# Mutations in a minibinder against FlbD

The target is the bacterial flagellar protein FlbD.

Target sequence: MIKVIRLNGEILYLNLFQIEYMESIPETKIKMMNGNYYLVKDTVDSIIKQEAGFLNNCISFEEKSK

Starting binder: SNASSGRVDLRPFRTIMILLALALQNPDPEKPYKRIEKLIKELSKTALSVFADVFRRLLRLIKKYRNDPEFVAETKKNFREIGFDYFNQ

Predicted starting complex, target first:
Amino acid sequence: MIKVIRLNGEILYLNLFQIEYMESIPETKIKMMNGNYYLVKDTVDSIIKQEAGFLNNCISFEEKSK
Amino acid sequence: SNASSGRVDLRPFRTIMILLALALQNPDPEKPYKRIEKLIKELSKTALSVFADVFRRLLRLIKKYRNDPEFVAETKKNFREIGFDYFNQ
């Protein structure tokens, strides 16, 4: 899940896998696969970095044997 | 990047995740690995390039541990935790 802030200040938690595309105009538009969209204060780059960090942390399989 | 008019299309990100999930469930696929590698390389040329290293790491782990039931179960759990559930029964 990624956390974003709508232009009206509402906090949203979104699933990146349900996003079709994002664009800057000049605020960020997030277009969802279901056809809805949101205008948010977060930058496209910050949203991408947030999910990349989350995905990287979720790959946690520990190699126990040396 | 100079792509000032572009949308950042998340569909390629999702496609790679689907292919990784399928590779996780297939014990013998050299050909799918080559396809995933090609798609990761294409992704690295876009605004989604930050995902390229994570996907390469995950592909490496799948190649090495695909026959380990603990790895398979843990990886499916981790995919579901990030909001991706593409696993068949």

All structures and binding outcomes here come from prediction, not measurement.

## Trial 1: N78Q

Binder Asn78, in helix 4, touches target Cys58 and hydrogen-bonds to its backbone. Glutamine is predicted to be tolerated, but is not adopted. It loses the hydrogen bond while reaching target Ile59, which may compensate.

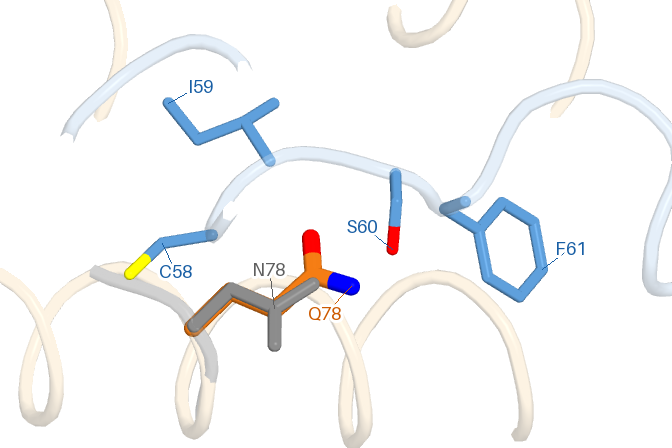
N78Q beside target Cys58, Ile59, Ser60 and Phe61, with the old side chain gray, the new one orange and target residues blue. Only one of the repeated predictions is pictured each time, with dashes for its possible hydrogen bonds; the text counts only contacts that most of the models share.

## Trial 2: R7N

Binder Arg7, in a loop, hydrogen-bonds to target Tyr21 and forms a salt bridge with Glu23. With asparagine, predicted affinity decreases, so arginine stays. Asn7 touches both residues but makes neither bond, probably because it is short and uncharged.

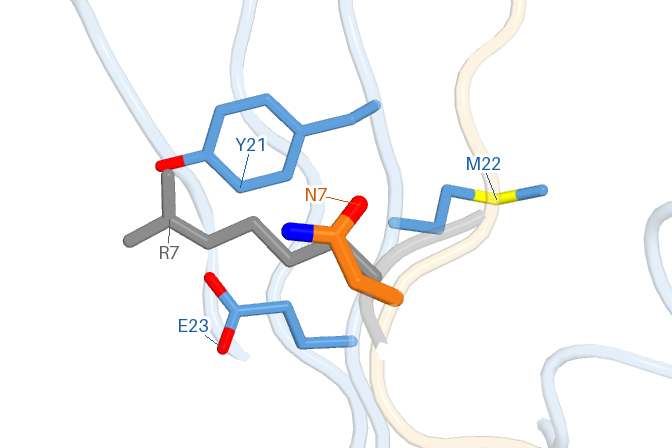
R7N beside target Tyr21, Met22 and Glu23.

## Trial 3: K64R

Binder Lys64, in helix 3, forms a salt bridge with target Glu63. Arginine leaves the modelled interaction about as strong and is not kept. It has no steady target contact, suggesting that this bridge contributes little.

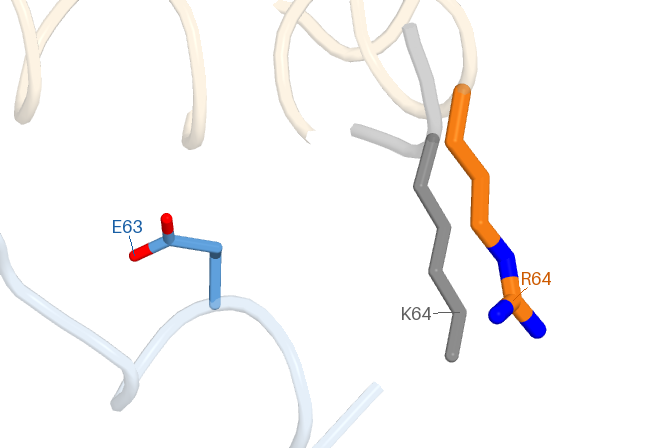
K64R near target Glu63.

## Trial 4: F55R

Binder Phe55, in helix 3, only grazes target Leu55. Arginine brings a large predicted loss and is discarded. It makes no lasting target contact, while binder Leu10 separates from target Leu16 and binder Gly83 loses its hydrogen bond to target Asn15. The phenyl ring may support the binder's fold, and through it the wider interface.

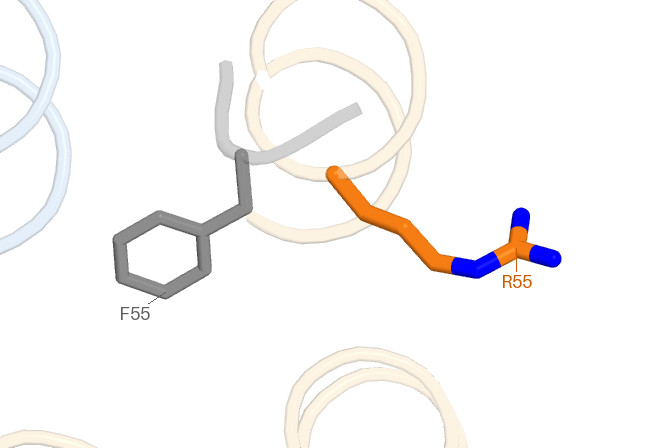
F55R, with the old binder laid onto the new pose.

## Trial 5: L10F, R57L, E70D and N78D

Binder Leu10, in helix 1, nestles among target Leu16, Ile19, Tyr21 and Met22. Binder Arg57, in helix 3, hydrogen-bonds to target Asn56 and the Ile59 backbone. In binder helix 4, Glu70 has no steady target partner, and Asn78 bonds to target Cys58.

Together the mutations are predicted to be neutral, and none is kept. Phe10 trades target Leu16 and Tyr21 for Glu51, while Leu57 and Asp70 stay off the target. New hydrogen bonds from Asp78 to target Ser60 may offset those lost.

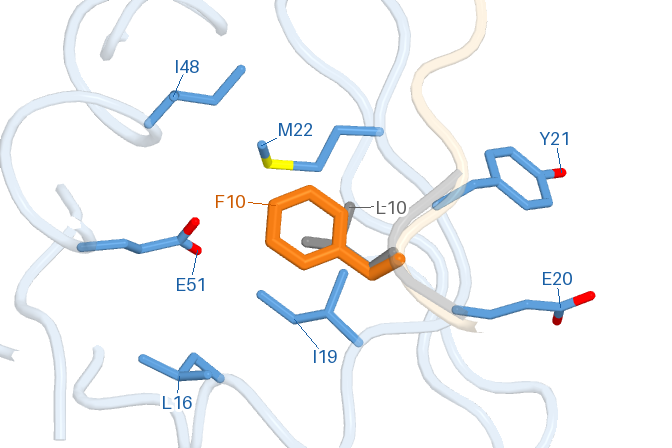
L10F among target Leu16, Ile19, Tyr21, Met22 and Glu51.

## Trial 6: L10F

Binder Leu10, which also makes a backbone hydrogen bond with target Glu20, now changes alone. Predicted affinity holds level, and leucine stays. Phe10 preserves that bond and its contacts with target Ile19 and Met22, though binder Val8 leaves target Val44. The site seems to accommodate a larger hydrophobic group without benefiting.

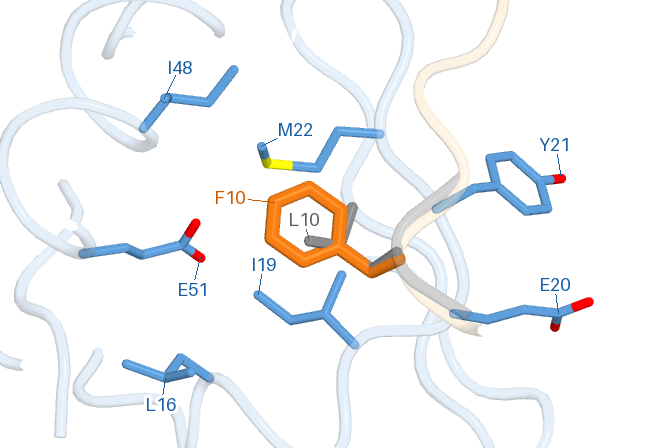
L10F beside target Ile19, Glu20 and Met22.

## Trial 7: L10F, M17V, A47M and R57I

Binder Leu10 and Arg57 change again, along with Met17 in helix 1, which touches target Phe17, and the binder's loop residue Ala47, which brushes target Ile48. The set is predicted to be tolerated and is not retained. Phe10 sits as before, Val17 still meets target Phe17, and Met47 rests on target Ile48, perhaps balancing the contacts that Ile57 gives up.

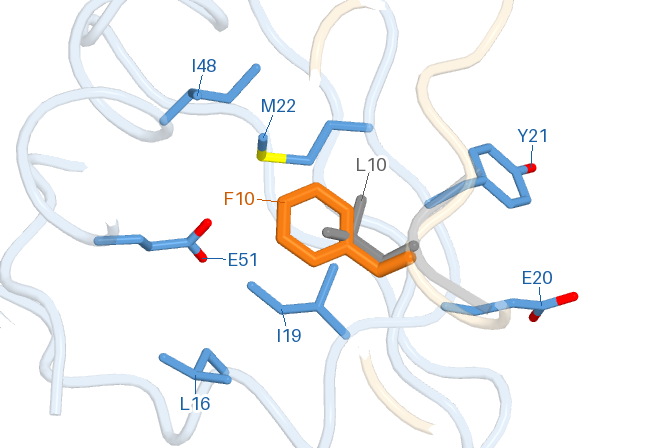
L10F near target Ile19, Met22, Ile48 and Glu51.

## Trial 8: V50I, R57K, L61A and D68S

In binder helix 3, Val50 touches target Ala52, Arg57 bonds to target Asn56 and Ile59, and Leu61 skims target Ile59 and Glu63. Binder Asp68 lies in a loop without steady target contact.

There is no clear predicted gain or loss, so the starting design remains the running best. Ile50 keeps target Ala52, Lys57 touches target Ile59 without hydrogen bonds, and Ala61 and Ser68 have no target partners. The hydrogen bonds of Arg57 appear dispensable.

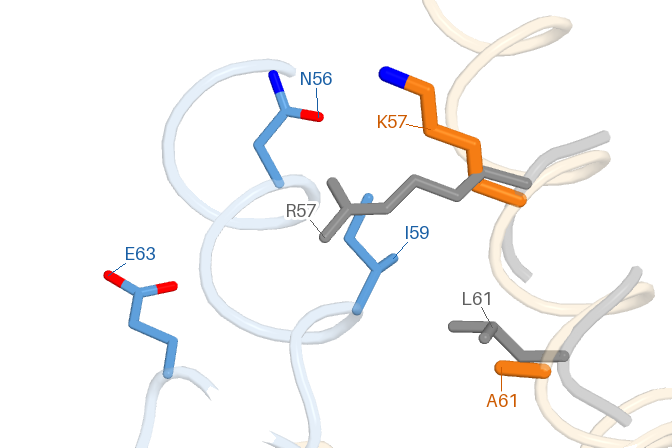
R57K and L61A near target Asn56, Ile59 and Glu63.

## Trial 9: V54I

Binder Val54, in helix 3, lies against target Leu55 and Asn56. Isoleucine is predicted to stabilize the complex and enters the running best. It also reaches target Ala52, and binder Phe13 gains contact with target Leu55. The extra carbon probably fills space along the target helix.

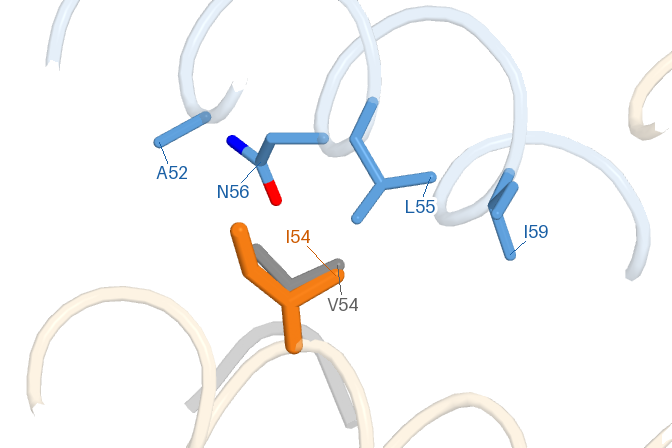
V54I beside target Ala52, Leu55, Asn56 and Ile59.

## Trial 10: V50I

One turn away, binder Val50 touches target Ala52. The same substitution here leaves predicted affinity essentially unchanged and is not kept. Ile50 still meets only that alanine, so the added bulk apparently finds nothing new to cover.

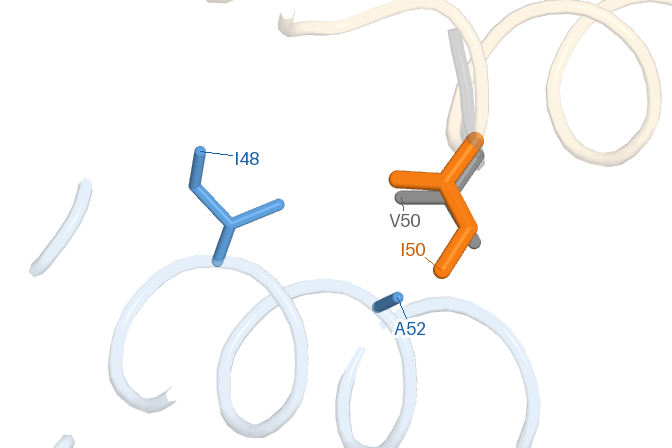
V50I near target Ile48 and Ala52.

## Trial 11: D9P

Binder Asp9, in the loop before helix 1, has only glancing contact with target Glu20 and Tyr21. With proline the modelled interaction gets stronger, and the mutation is carried forward. Pro9 is equally peripheral, but binder Arg14 now touches target Phe17 and hydrogen-bonds to the Ile19 backbone. Proline may stiffen the loop, and it removes a negative charge near target Glu20; the contacts do not settle the cause.

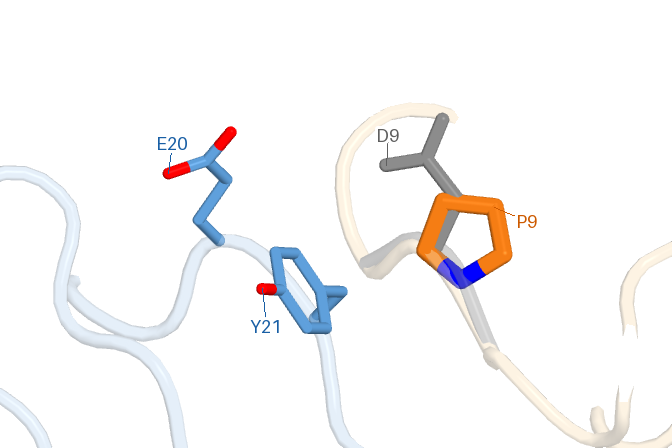
D9P beside target Glu20 and Tyr21.

## Trial 12: I16V, L58M, L61K and D68N

Binder Ile16, in helix 1, and Asp68 lack steady target contacts. In binder helix 3, Leu58 touches target Ile59, and Leu61 now rests against target Glu63. The combination is predicted to be advantageous and becomes the running best.

Met58 adds target Leu55, and Lys61 hydrogen-bonds to the backbone of target Ile59 and Phe61, whose carbonyls suit its amino group. Val16 stays off the target, and Asn68 only brushes it. Met58 and Lys61 are plausible contributors, but neither is tested alone.

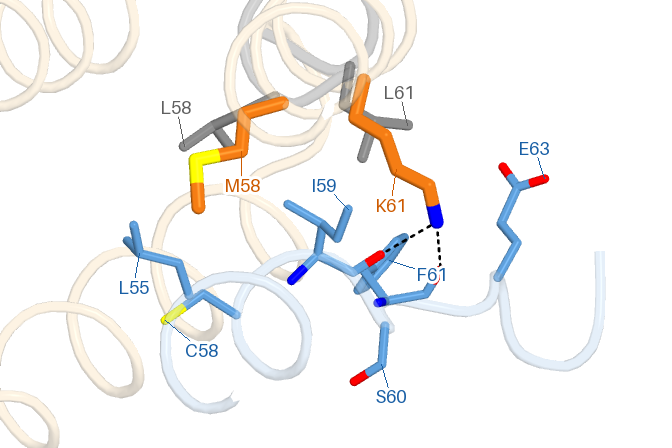
L61K and L58M near target Leu55, Ile59, Phe61 and Glu63.

## Trial 13: F71L

Binder Phe71, in helix 4, lies against target Phe61. Leucine is predicted to be damaging and is rejected. It loses that contact, and although binder Ile54, Arg57 and Met58 now touch the target ring, they apparently cannot replace an aromatic partner.

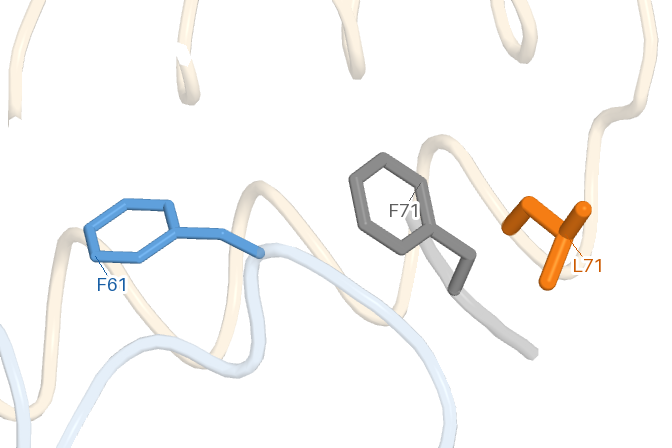
F71L near target Phe61.

## Trial 14: V16I

Binder Val16, which has no steady target contact, reverts to isoleucine. The modelled interaction hardly changes, and valine stays. Ile16 also remains off the target, suggesting that I16V contributes little to the predicted gain in trial 12.

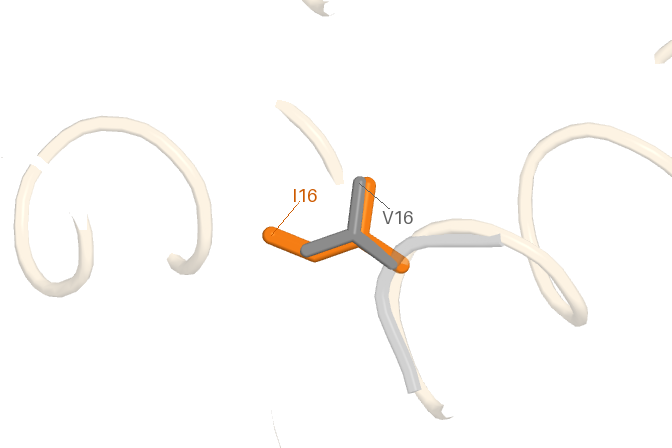
V16I, with no target residue close enough to draw.

## Trial 15: F13K

Binder Phe13, in helix 1, sits among target Leu16, Phe17, Glu51 and Leu55. Lysine is predicted to destabilize the complex severely and is discarded. It forms a salt bridge with target Glu51 and a hydrogen bond to the Leu16 backbone, but leaves Leu55, and binder Leu10 loses much of its packing. Polar bonds seem a poor substitute for a ring in this largely hydrophobic patch.

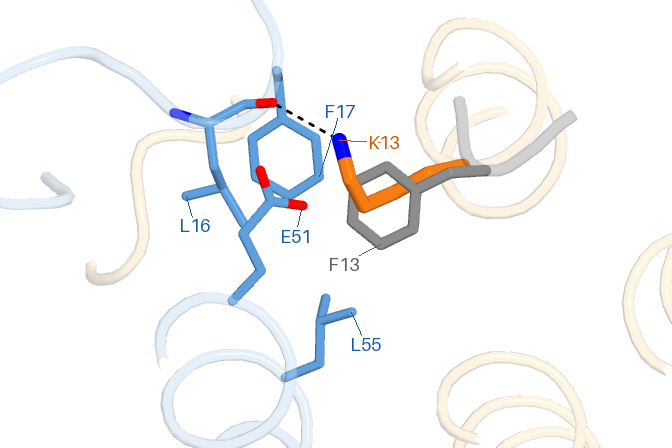
F13K among target Leu16, Phe17, Glu51 and Leu55.

## Trial 16: I54D

Binder Ile54 contacts target Ala52, Leu55 and Asn56. With aspartate the modelled interaction gets weaker, so isoleucine is retained. Asp54 misses target Ala52, as valine does, and probably also pays for placing a charge against a nonpolar surface.

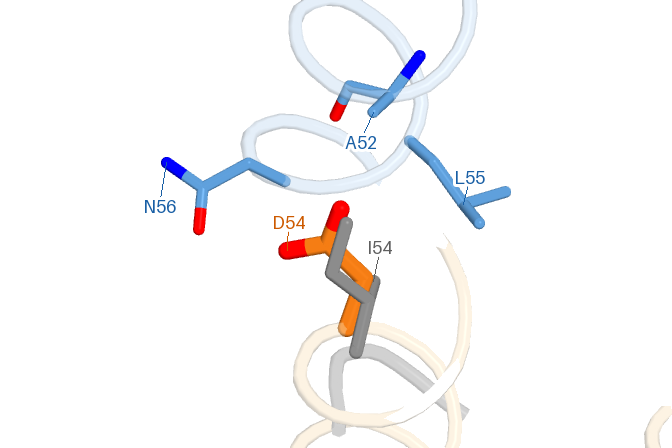
I54D beside target Ala52, Leu55 and Asn56.

## Trial 17: V8L, L10F, N68Y and F84M

In the binder's loops, Val8 touches target Val44 and pairs with the Met22 backbone, Asn68 grazes target Phe61 and Glu63, and Phe84 meets target Phe17. Binder Leu10 contacts target Leu16 and Ile19 through Met22. Predicted affinity decreases sharply, and the set is dropped.

The backbone bonds survive, but Leu8 loses target Val44 and Phe10 loses packing against target Glu20 and Tyr21. Tyr68 has no steady target partner, while Met84 keeps target Phe17. Since L10F alone is tolerated in the starting design, the other mutations or their combination are the likelier cause.

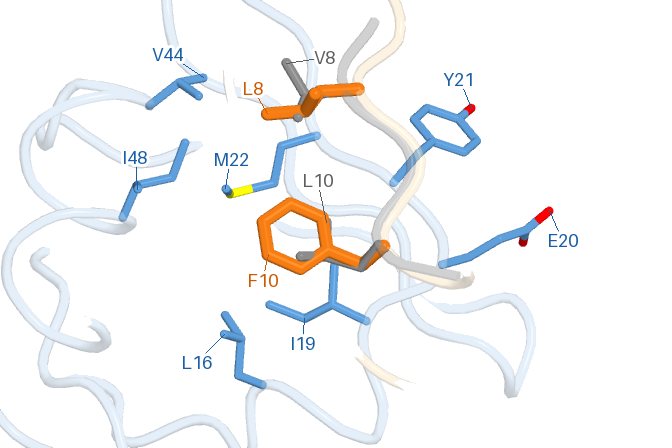
L10F and V8L near target Leu16, Glu20, Tyr21, Met22 and Val44.

## Trial 18: N68R

Binder Asn68 lies at the fringe of target Phe61 and Glu63. Arginine is predicted to be tolerated but is not adopted. It only skims target Glu63 and forms no salt bridge, which may explain the lack of effect.

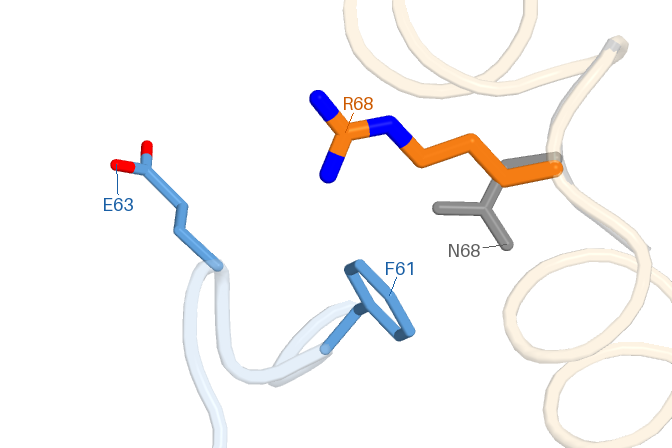
N68R near target Phe61 and Glu63.

## Final design: D9P, I16V, V54I, L58M, L61K and D68N

The overall best is the design from trial 12, with a confidently modelled interface and a large predicted gain over the start.

Final binder: SNASSGRVPLRPFRTVMILLALALQNPDPEKPYKRIEKLIKELSKTALSVFADIFRRMLRKIKKYRNNPEFVAETKKNFREIGFDYFNQ

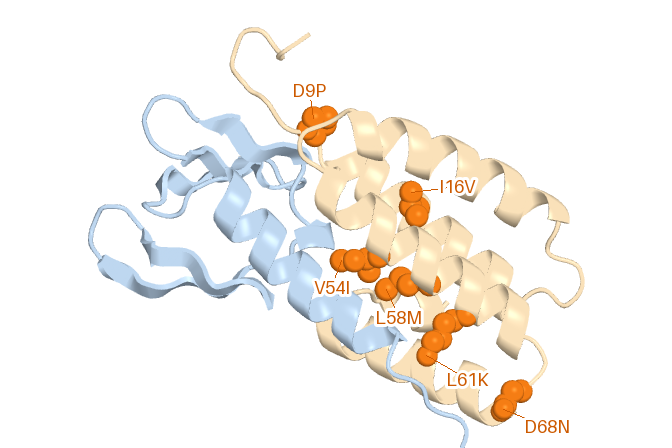
The final complex, with the target pale blue, the binder pale orange and side chains that differ from the start as orange spheres.

## What FlbD wants from a binder

The predictions favor hydrophobic coverage of target Leu16, Phe17 and the helix from Ile48 to Ile59. On the binder, this means aromatic Phe13, isoleucine rather than valine at 54, and Phe55 in support, with Phe71 meeting target Phe61 beyond the helix. Along the target strand, they favor binder Val8 and Leu10 with their backbone hydrogen bonds, proline between them, and the long, charged Arg7 facing target Glu23. Binder Met58 and Lys61 are favored as part of a group.

Binder positions 16, 50, 57, 64 and 68 appear more permissive. The predictions argue against charges at binder positions 13, 54 and 55, and against giving up the charge and reach of Arg7 or the ring of Phe71.